# Shaping a minibinder against GldC

The target was gliding motility protein GldC from Bacteroidota, or possibly one domain of it: MDKITKTSTINITVGLDDHNVPVSIAWLSDDGPTAGKTQPGKAMLLSLFDSESLDTLKIDLWTKDMQVKEMDRFFYQTLRALTETYFKATQNQDLAEAMQSFVQYFGEKTEIVPPLKKG

The starting design was an 87-residue minibinder: MSLEEKREKTLADLEAFLDEKLDKGEIDAYYAAIDGNYVEAYLVKEINGKESIAFVLFSVTEDGKIEVQSLMATSENLLAIVEEFLQ

The two are predicted to dock like this:
């Protein structure tokens, strides 16, 4: 294992109502462009690939006031970002193309993006 | 011109650019749209019986310059087309 020379912390604070339903999400990072500044959020999808079990741990939540249209946009943007990350990490062109095709389909069905303009 | 107006103008320029590529058969399909503070575009071209794609997401600065947030292309042809616009 390489030697750790620096640490960085990301804090996520979830405000809950009296029924334990999220009503606020805030995050704060030690590093990056928003370092030291609390950032508000309405939804979070956290995935952690456990290095021992090799299982993906998921913590997904969103605030009570999250709307369906906002969820559609959040998922569209998330799927788009996952496609790019997957391509950068693996260079698997065929799967990245398939993933982006689904992102387009999702965007069209949720009306986030217009239909393709064809020649 | 406001940032919003700059994005709208850049989107219009991008659409005109991609329409020309469509007309010349350099791409088979595209969309371009504003997504919040970003402009995005998705391009499709069938090459050798397979669909190749490109996707770009960028913002427009107060100076009117383009800052690329994401760029993915699965063919050199589509990459070149996107980069031609970004220059």
């Amino acid at each position: 294992m390489d030697k750790i020379t620096k640490t960085s912390t990301i804090n996520i604070t979830v405000g809950l109502d009296d029924h334990n339903v999220p009503v606020s999400i805030a995050w704060l990072s030690d590093d990056g462009p928003t370092a030291g500044k609390t950032q508000p959020g309405k939804a979070m999808l956290l995935s952690l690939f456990d290095s021992e079990s090799l299982d993906t741990l998921k913590i997904d939540l969103w605030t009570k006031d999250m709307q369906v249209k906002e969820m559609d946009r959040f998922f569209y943007q998330t799927l788009r970002a996952l496609t790019e990350t997957y391509f950068k990490a693996t260079q698997n062109q065929d799967l990245a193309e398939a993933m982006q095709s689904f992102v387009q389909y999702f965007g069209e069905k949720t009306e986030i993006v217009p239909p393709l303009k064809k020649g | 011109m406001s940032l919003e107006e700059k994005r709208e103008k850049t989107l219009a320029d991008l659409e005109a650019f991609l329409d020309e590529k469509l007309d010349k058969g350099e791409i088979d399909a595209y969309y371009a749209a504003i997504d919040g503070n970003y402009v995005e575009a998705y391009l499709v071209k069938e090459i050798n019986g397979k669909e190749s794609i490109a996707f770009v997401l960028f913002s427009v600065t107060e100076d009117g310059k383009i800052e690329v947030q994401s760029l993915m292309a699965t063919s050199e042809n589509l990459l070149a087309i996107v980069e031609e616009f970004l220059q």

Let's begin with the site. One part was a helical surface of the target, including R73, Y76, R80, E84 and E97, against which the binder laid its sheet. The other was the target's tail, V113 to G119, which ran along the binder's first strand and reached its first helix.

All the structures and outcomes here came from a computational model, so take them as plausible predictions that no experiment has checked. Each variant was made from the best design so far, which I'll call the reference.

## The sheet and the target's tail

We start with D35A, on the binder's first strand. The aspartate had formed salt bridges with target R73 and R80 and a hydrogen bond to Q77. The variant came out ahead in the prediction and became the reference. Alanine made no lasting contact with the target, so the contacts alone did not explain the gain.

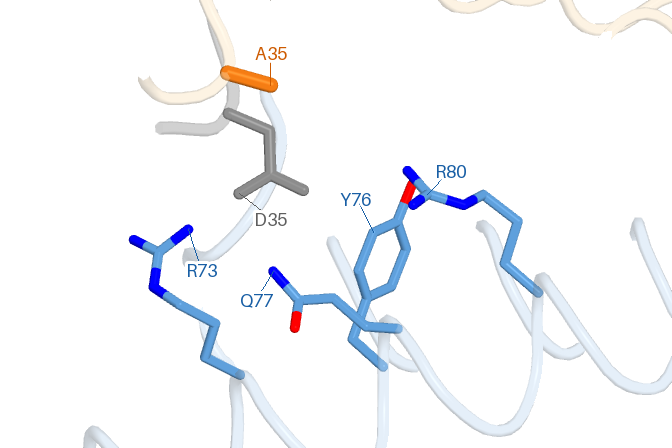
D35A beside target R73, Y76, Q77 and R80, with the old side chain in gray, the new one in orange and target residues in blue. Dashes in these pictures mark polar contacts in a single prediction; only those that persist from model to model count as bonds in the text.

Next came L22Q, on the binder's first helix, where leucine had rested against target K117, K118 and G119. This was a poorer predicted binder. Glutamine still lay against K118 and G119 and hydrogen-bonded to the K117 backbone, but that bond probably did not repay the loss of nonpolar packing.

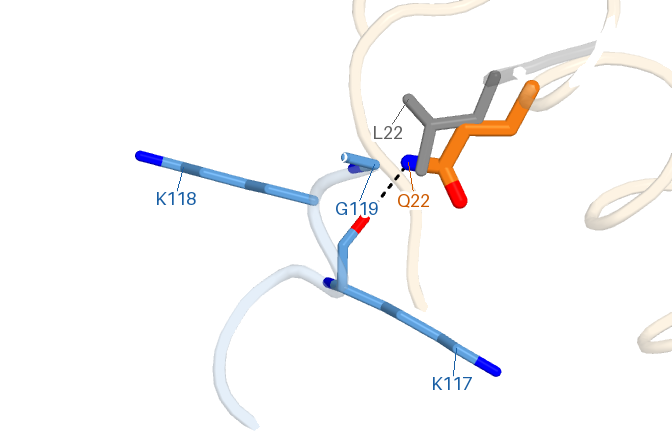
L22Q with target K117, K118 and G119.

V44A shortened a second-strand valine that had only grazed target L116. The prediction hardly moved, and the reference stayed. Alanine had no steady contact, which suggested that the valine's light touch had been worth little.

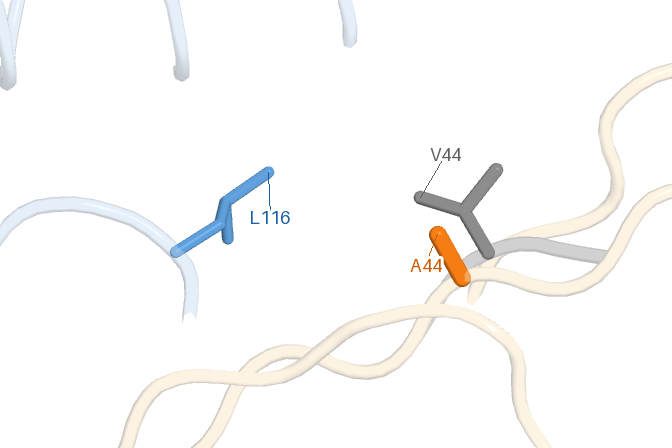
V44A near target L116.

Back on the helix, L22V replaced the leucine lying across target K117 to G119. It came out behind in the prediction. Valine reached only G119, and binder D28 lost its backbone hydrogen bond to that residue, although binder V44 settled against target L116. The shorter side chain seemed unable to span the tail.

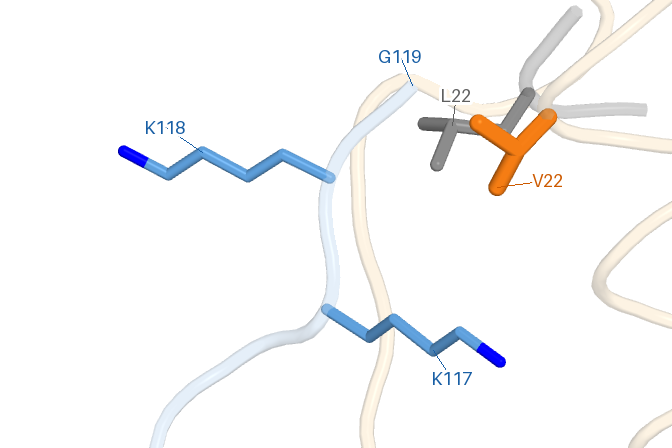
L22V alongside target K117, K118 and G119.

## The binder's loop and neighbouring strands

S52H changed a loop serine that had been just within reach of target E97. The variant finished level with the reference in the prediction and was not kept. Histidine leaned on E97 and hydrogen-bonded to both it and target Q93. Such bonds may gain little where water can do the same job.

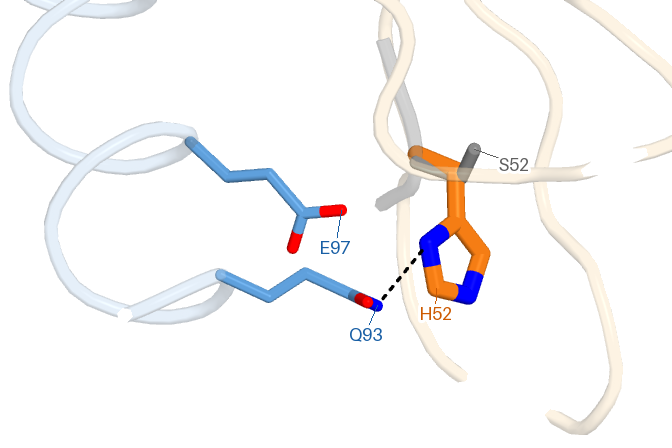
S52H with target Q93 and E97.

Now consider Y31L, on the first strand. Tyrosine had hydrogen-bonded to target Y76 and nestled against Q104, V113, P114 and L116. Predicted binding was about the same, so tyrosine stayed. Leucine held only V113 and P114, but binder E40 gained packing and a hydrogen bond with Y76, perhaps making up the difference.

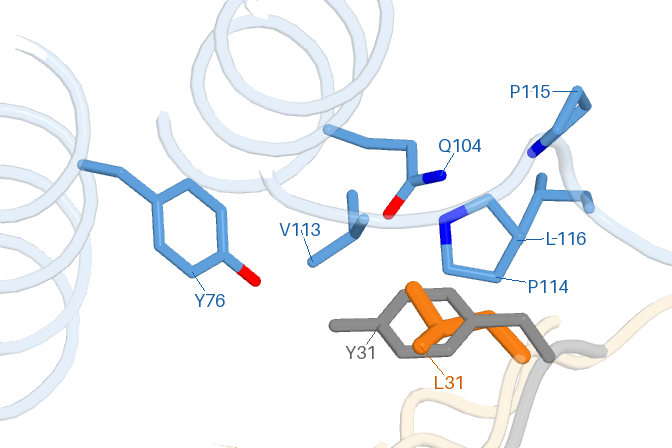
Y31L among target Y76, Q104 and V113 to L116.

V44I enlarged the valine at the fringe of target L116. This was neither a better nor a poorer predicted binder, and it was set aside. Isoleucine did make fuller contact with L116, but with alanine also neutral, that contact appeared to matter little.

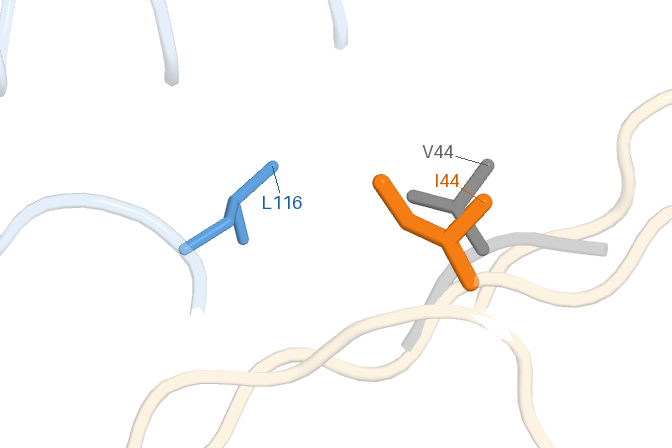
V44I next to target L116.

Then two loop edits arrived together, E51Q and S52P, at residues that had each only brushed target E97. The pair gave a better predicted binder and was carried forward. Contacts remained faint: Q51 with target E97 and S101, and P52 with E97. Removing a negative charge near E97 may have helped, or proline may have stiffened the loop, but neither edit was tried alone.

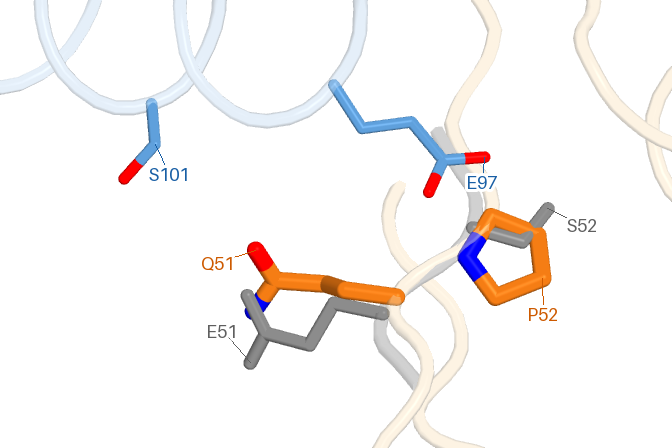
E51Q and S52P with target E97 and S101.

## Across the helical face and along the tail

A35S added a hydroxyl to the binder alanine that had no steady partner. The prediction put it on a par with the reference, which was retained. Serine hydrogen-bonded to target R73, apparently for little net benefit.

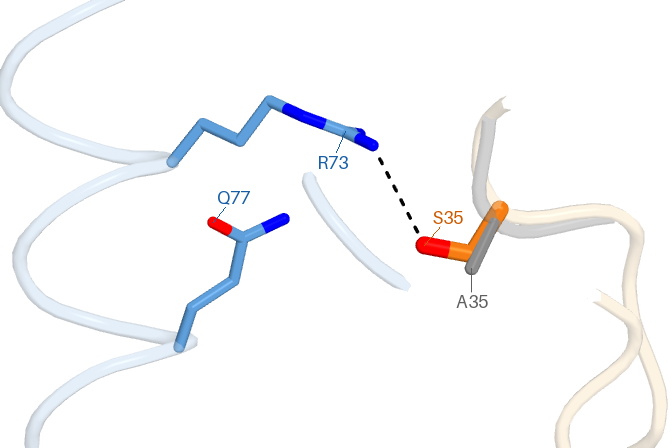
A35S near target R73 and Q77.

On the second strand, E40M replaced a glutamate that, in this reference, only skimmed target Y76 and V113. The variant fell behind in the prediction. Methionine kept just a glancing contact with V113, and binder I53 came away from target E97. A nonpolar side chain may have been ill suited to the polar surroundings of target Y76 and R80.

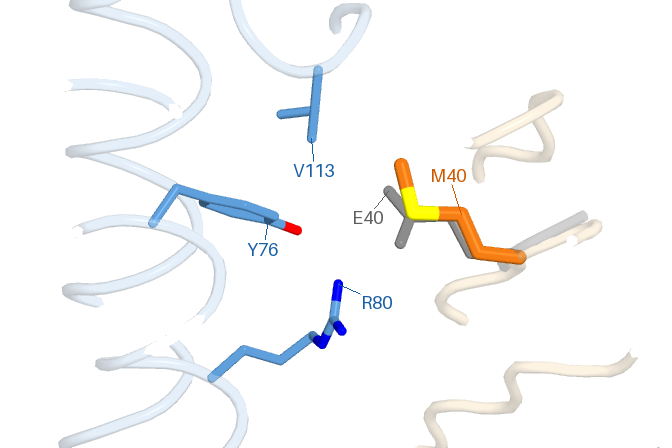
E40M with target Y76, R80 and V113.

L22R exchanged the leucine against target K117, K118 and G119 for arginine. The result was a poorer predicted binder. Arginine kept K118 and G119 but let go of K117, whose salt bridge moved from binder D19 to E15. Positive charge beside lysines may have hurt, though the common thread in the replacements here was the loss of leucine's packing against K117.

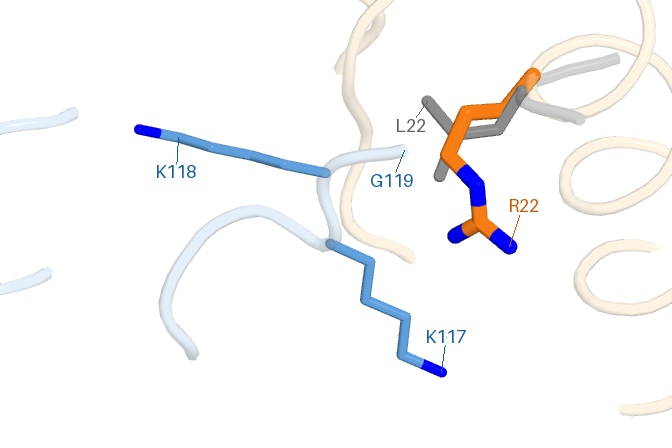
L22R beside target K117, K118 and G119.

On the fourth strand, A73M lengthened a binder alanine in marginal contact with target F87. In the prediction it came out behind. Methionine engaged F87 no more firmly, while binder M72 gained contact with target Q100. Those changes offered no clear reason for the setback.

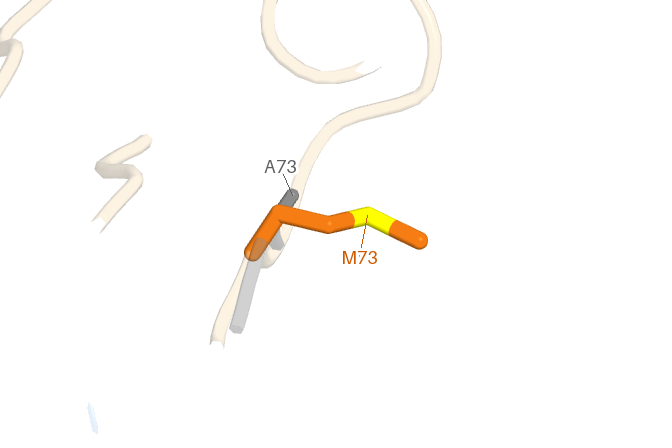
A73M on the binder, with no target residue close enough to be drawn.

P52K replaced the loop proline at the edge of target E97. Predicted binding was essentially unchanged, and proline remained. Lysine formed a salt bridge with E97 and a hydrogen bond to target Q93. Meanwhile binder T74 lost its backbone hydrogen bond to Q93, and binder A33 left target P114, so gains and losses may have cancelled.

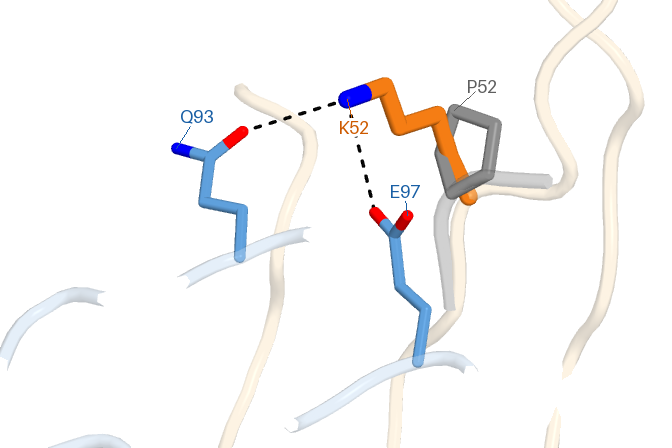
P52K with target Q93 and E97.

## The first strand and its partners

With Y31M we return to the tyrosine that hydrogen-bonded to target Y76 and lay against Q104, V113, P114 and L116. This variant came out ahead in the prediction and took over as the reference. Methionine held Q104, V113 and P114, while binder E40 gained packing and a hydrogen bond with Y76, plus a salt bridge with target R80. The flexible chain plausibly left room for E40. Leucine had also let E40 reach Y76, but without keeping Q104 or adding that salt bridge.

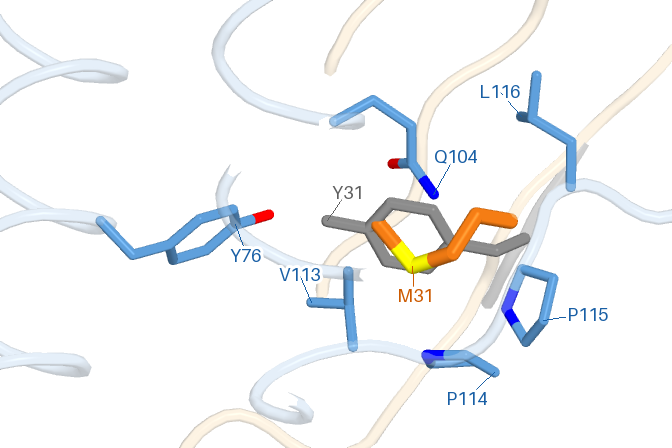
Y31M among target Y76, Q104 and V113 to L116.

D28Y and M31W were made together. The aspartate had lightly touched target K117 to G119, and the methionine had sat against Q104, V113 and P114. The combination was a poorer predicted binder and was dropped. Y28 rested on K118, and W31 hydrogen-bonded to Q104 while contacting V113, P114 and L116. However, binder E40 lost its hold on target Y76 and R80. Tryptophan's bulk may have displaced it, though the two edits could not be judged separately.

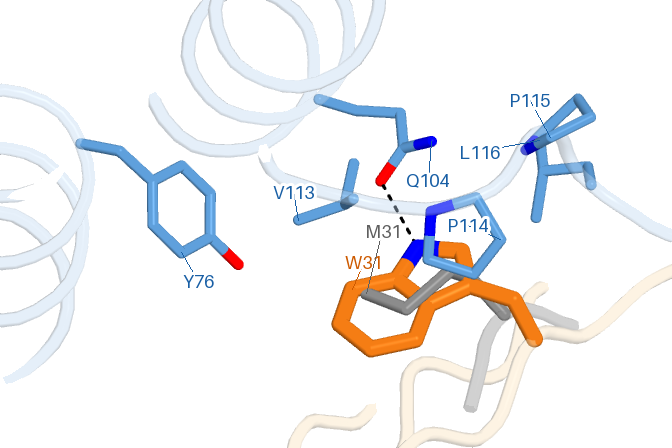
M31W with target Y76, Q104 and V113 to L116.

A35D put the original aspartate back in place of an alanine that scarcely reached target R73. The prediction placed it ahead, and it became the reference. Aspartate again formed salt bridges with target R73 and R80 and a hydrogen bond to Q77. Recall that removing this same residue had been favored earlier. Its value apparently depended on the intervening edits, perhaps on how M31 let E40 sit beside R80.

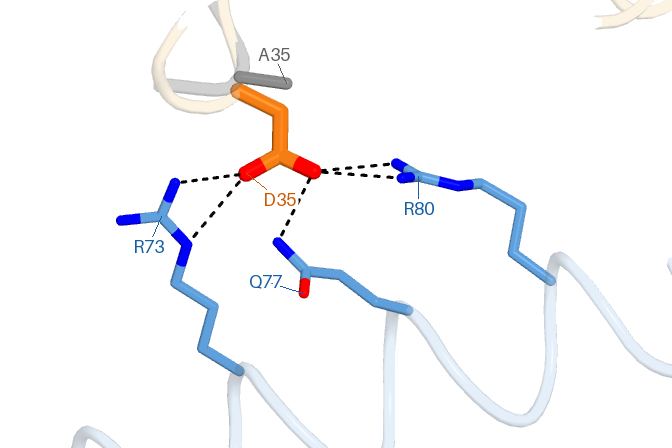
A35D beside target R73, Q77 and R80.

## The interface as a whole

The best design overall carried Y31M, E51Q and S52P: MSLEEKREKTLADLEAFLDEKLDKGEIDAYMAAIDGNYVEAYLVKEINGKQPIAFVLFSVTEDGKIEVQSLMATSENLLAIVEEFLQ

It was a far better predicted binder than the starting design, and its interface was modelled with confidence.

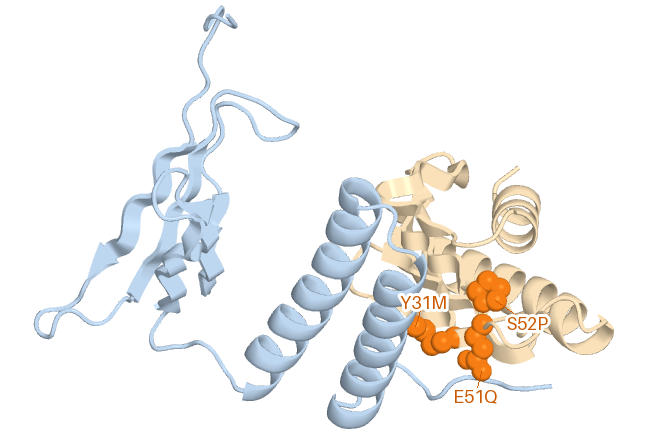
The final complex, with the target in pale blue, the binder in pale orange and the side chains changed by Y31M, E51Q and S52P as orange spheres.

So what did this target want from a binder? Along its tail, the predictions favored leucine at binder position 22 over a shorter, polar or positively charged replacement. Binder D19 and the Y30 backbone also held target K117, and binder A29 lay against L116 and K118. At position 31, they favored flexible, nonpolar methionine over tyrosine, while the variant with bulky tryptophan fell behind.

On the helical face, they favored acidic side chains in the final setting: binder E40 toward target Y76 and R80, and binder D35 toward R73, Q77 and R80. Binder Y42, I53, F55, L57 and M72 supplied packing, and S70 and T74 added hydrogen bonds, though none of these was varied. In the loop, the predictions preferred Q51 and P52 as a pair.

They argued against methionine at binder positions 40 and 73, and gave no reward for extra contacts at 44 or 52. Above all, they favored judging each side chain together with its neighbours, since the same aspartate was a predicted liability in one design and an asset in another.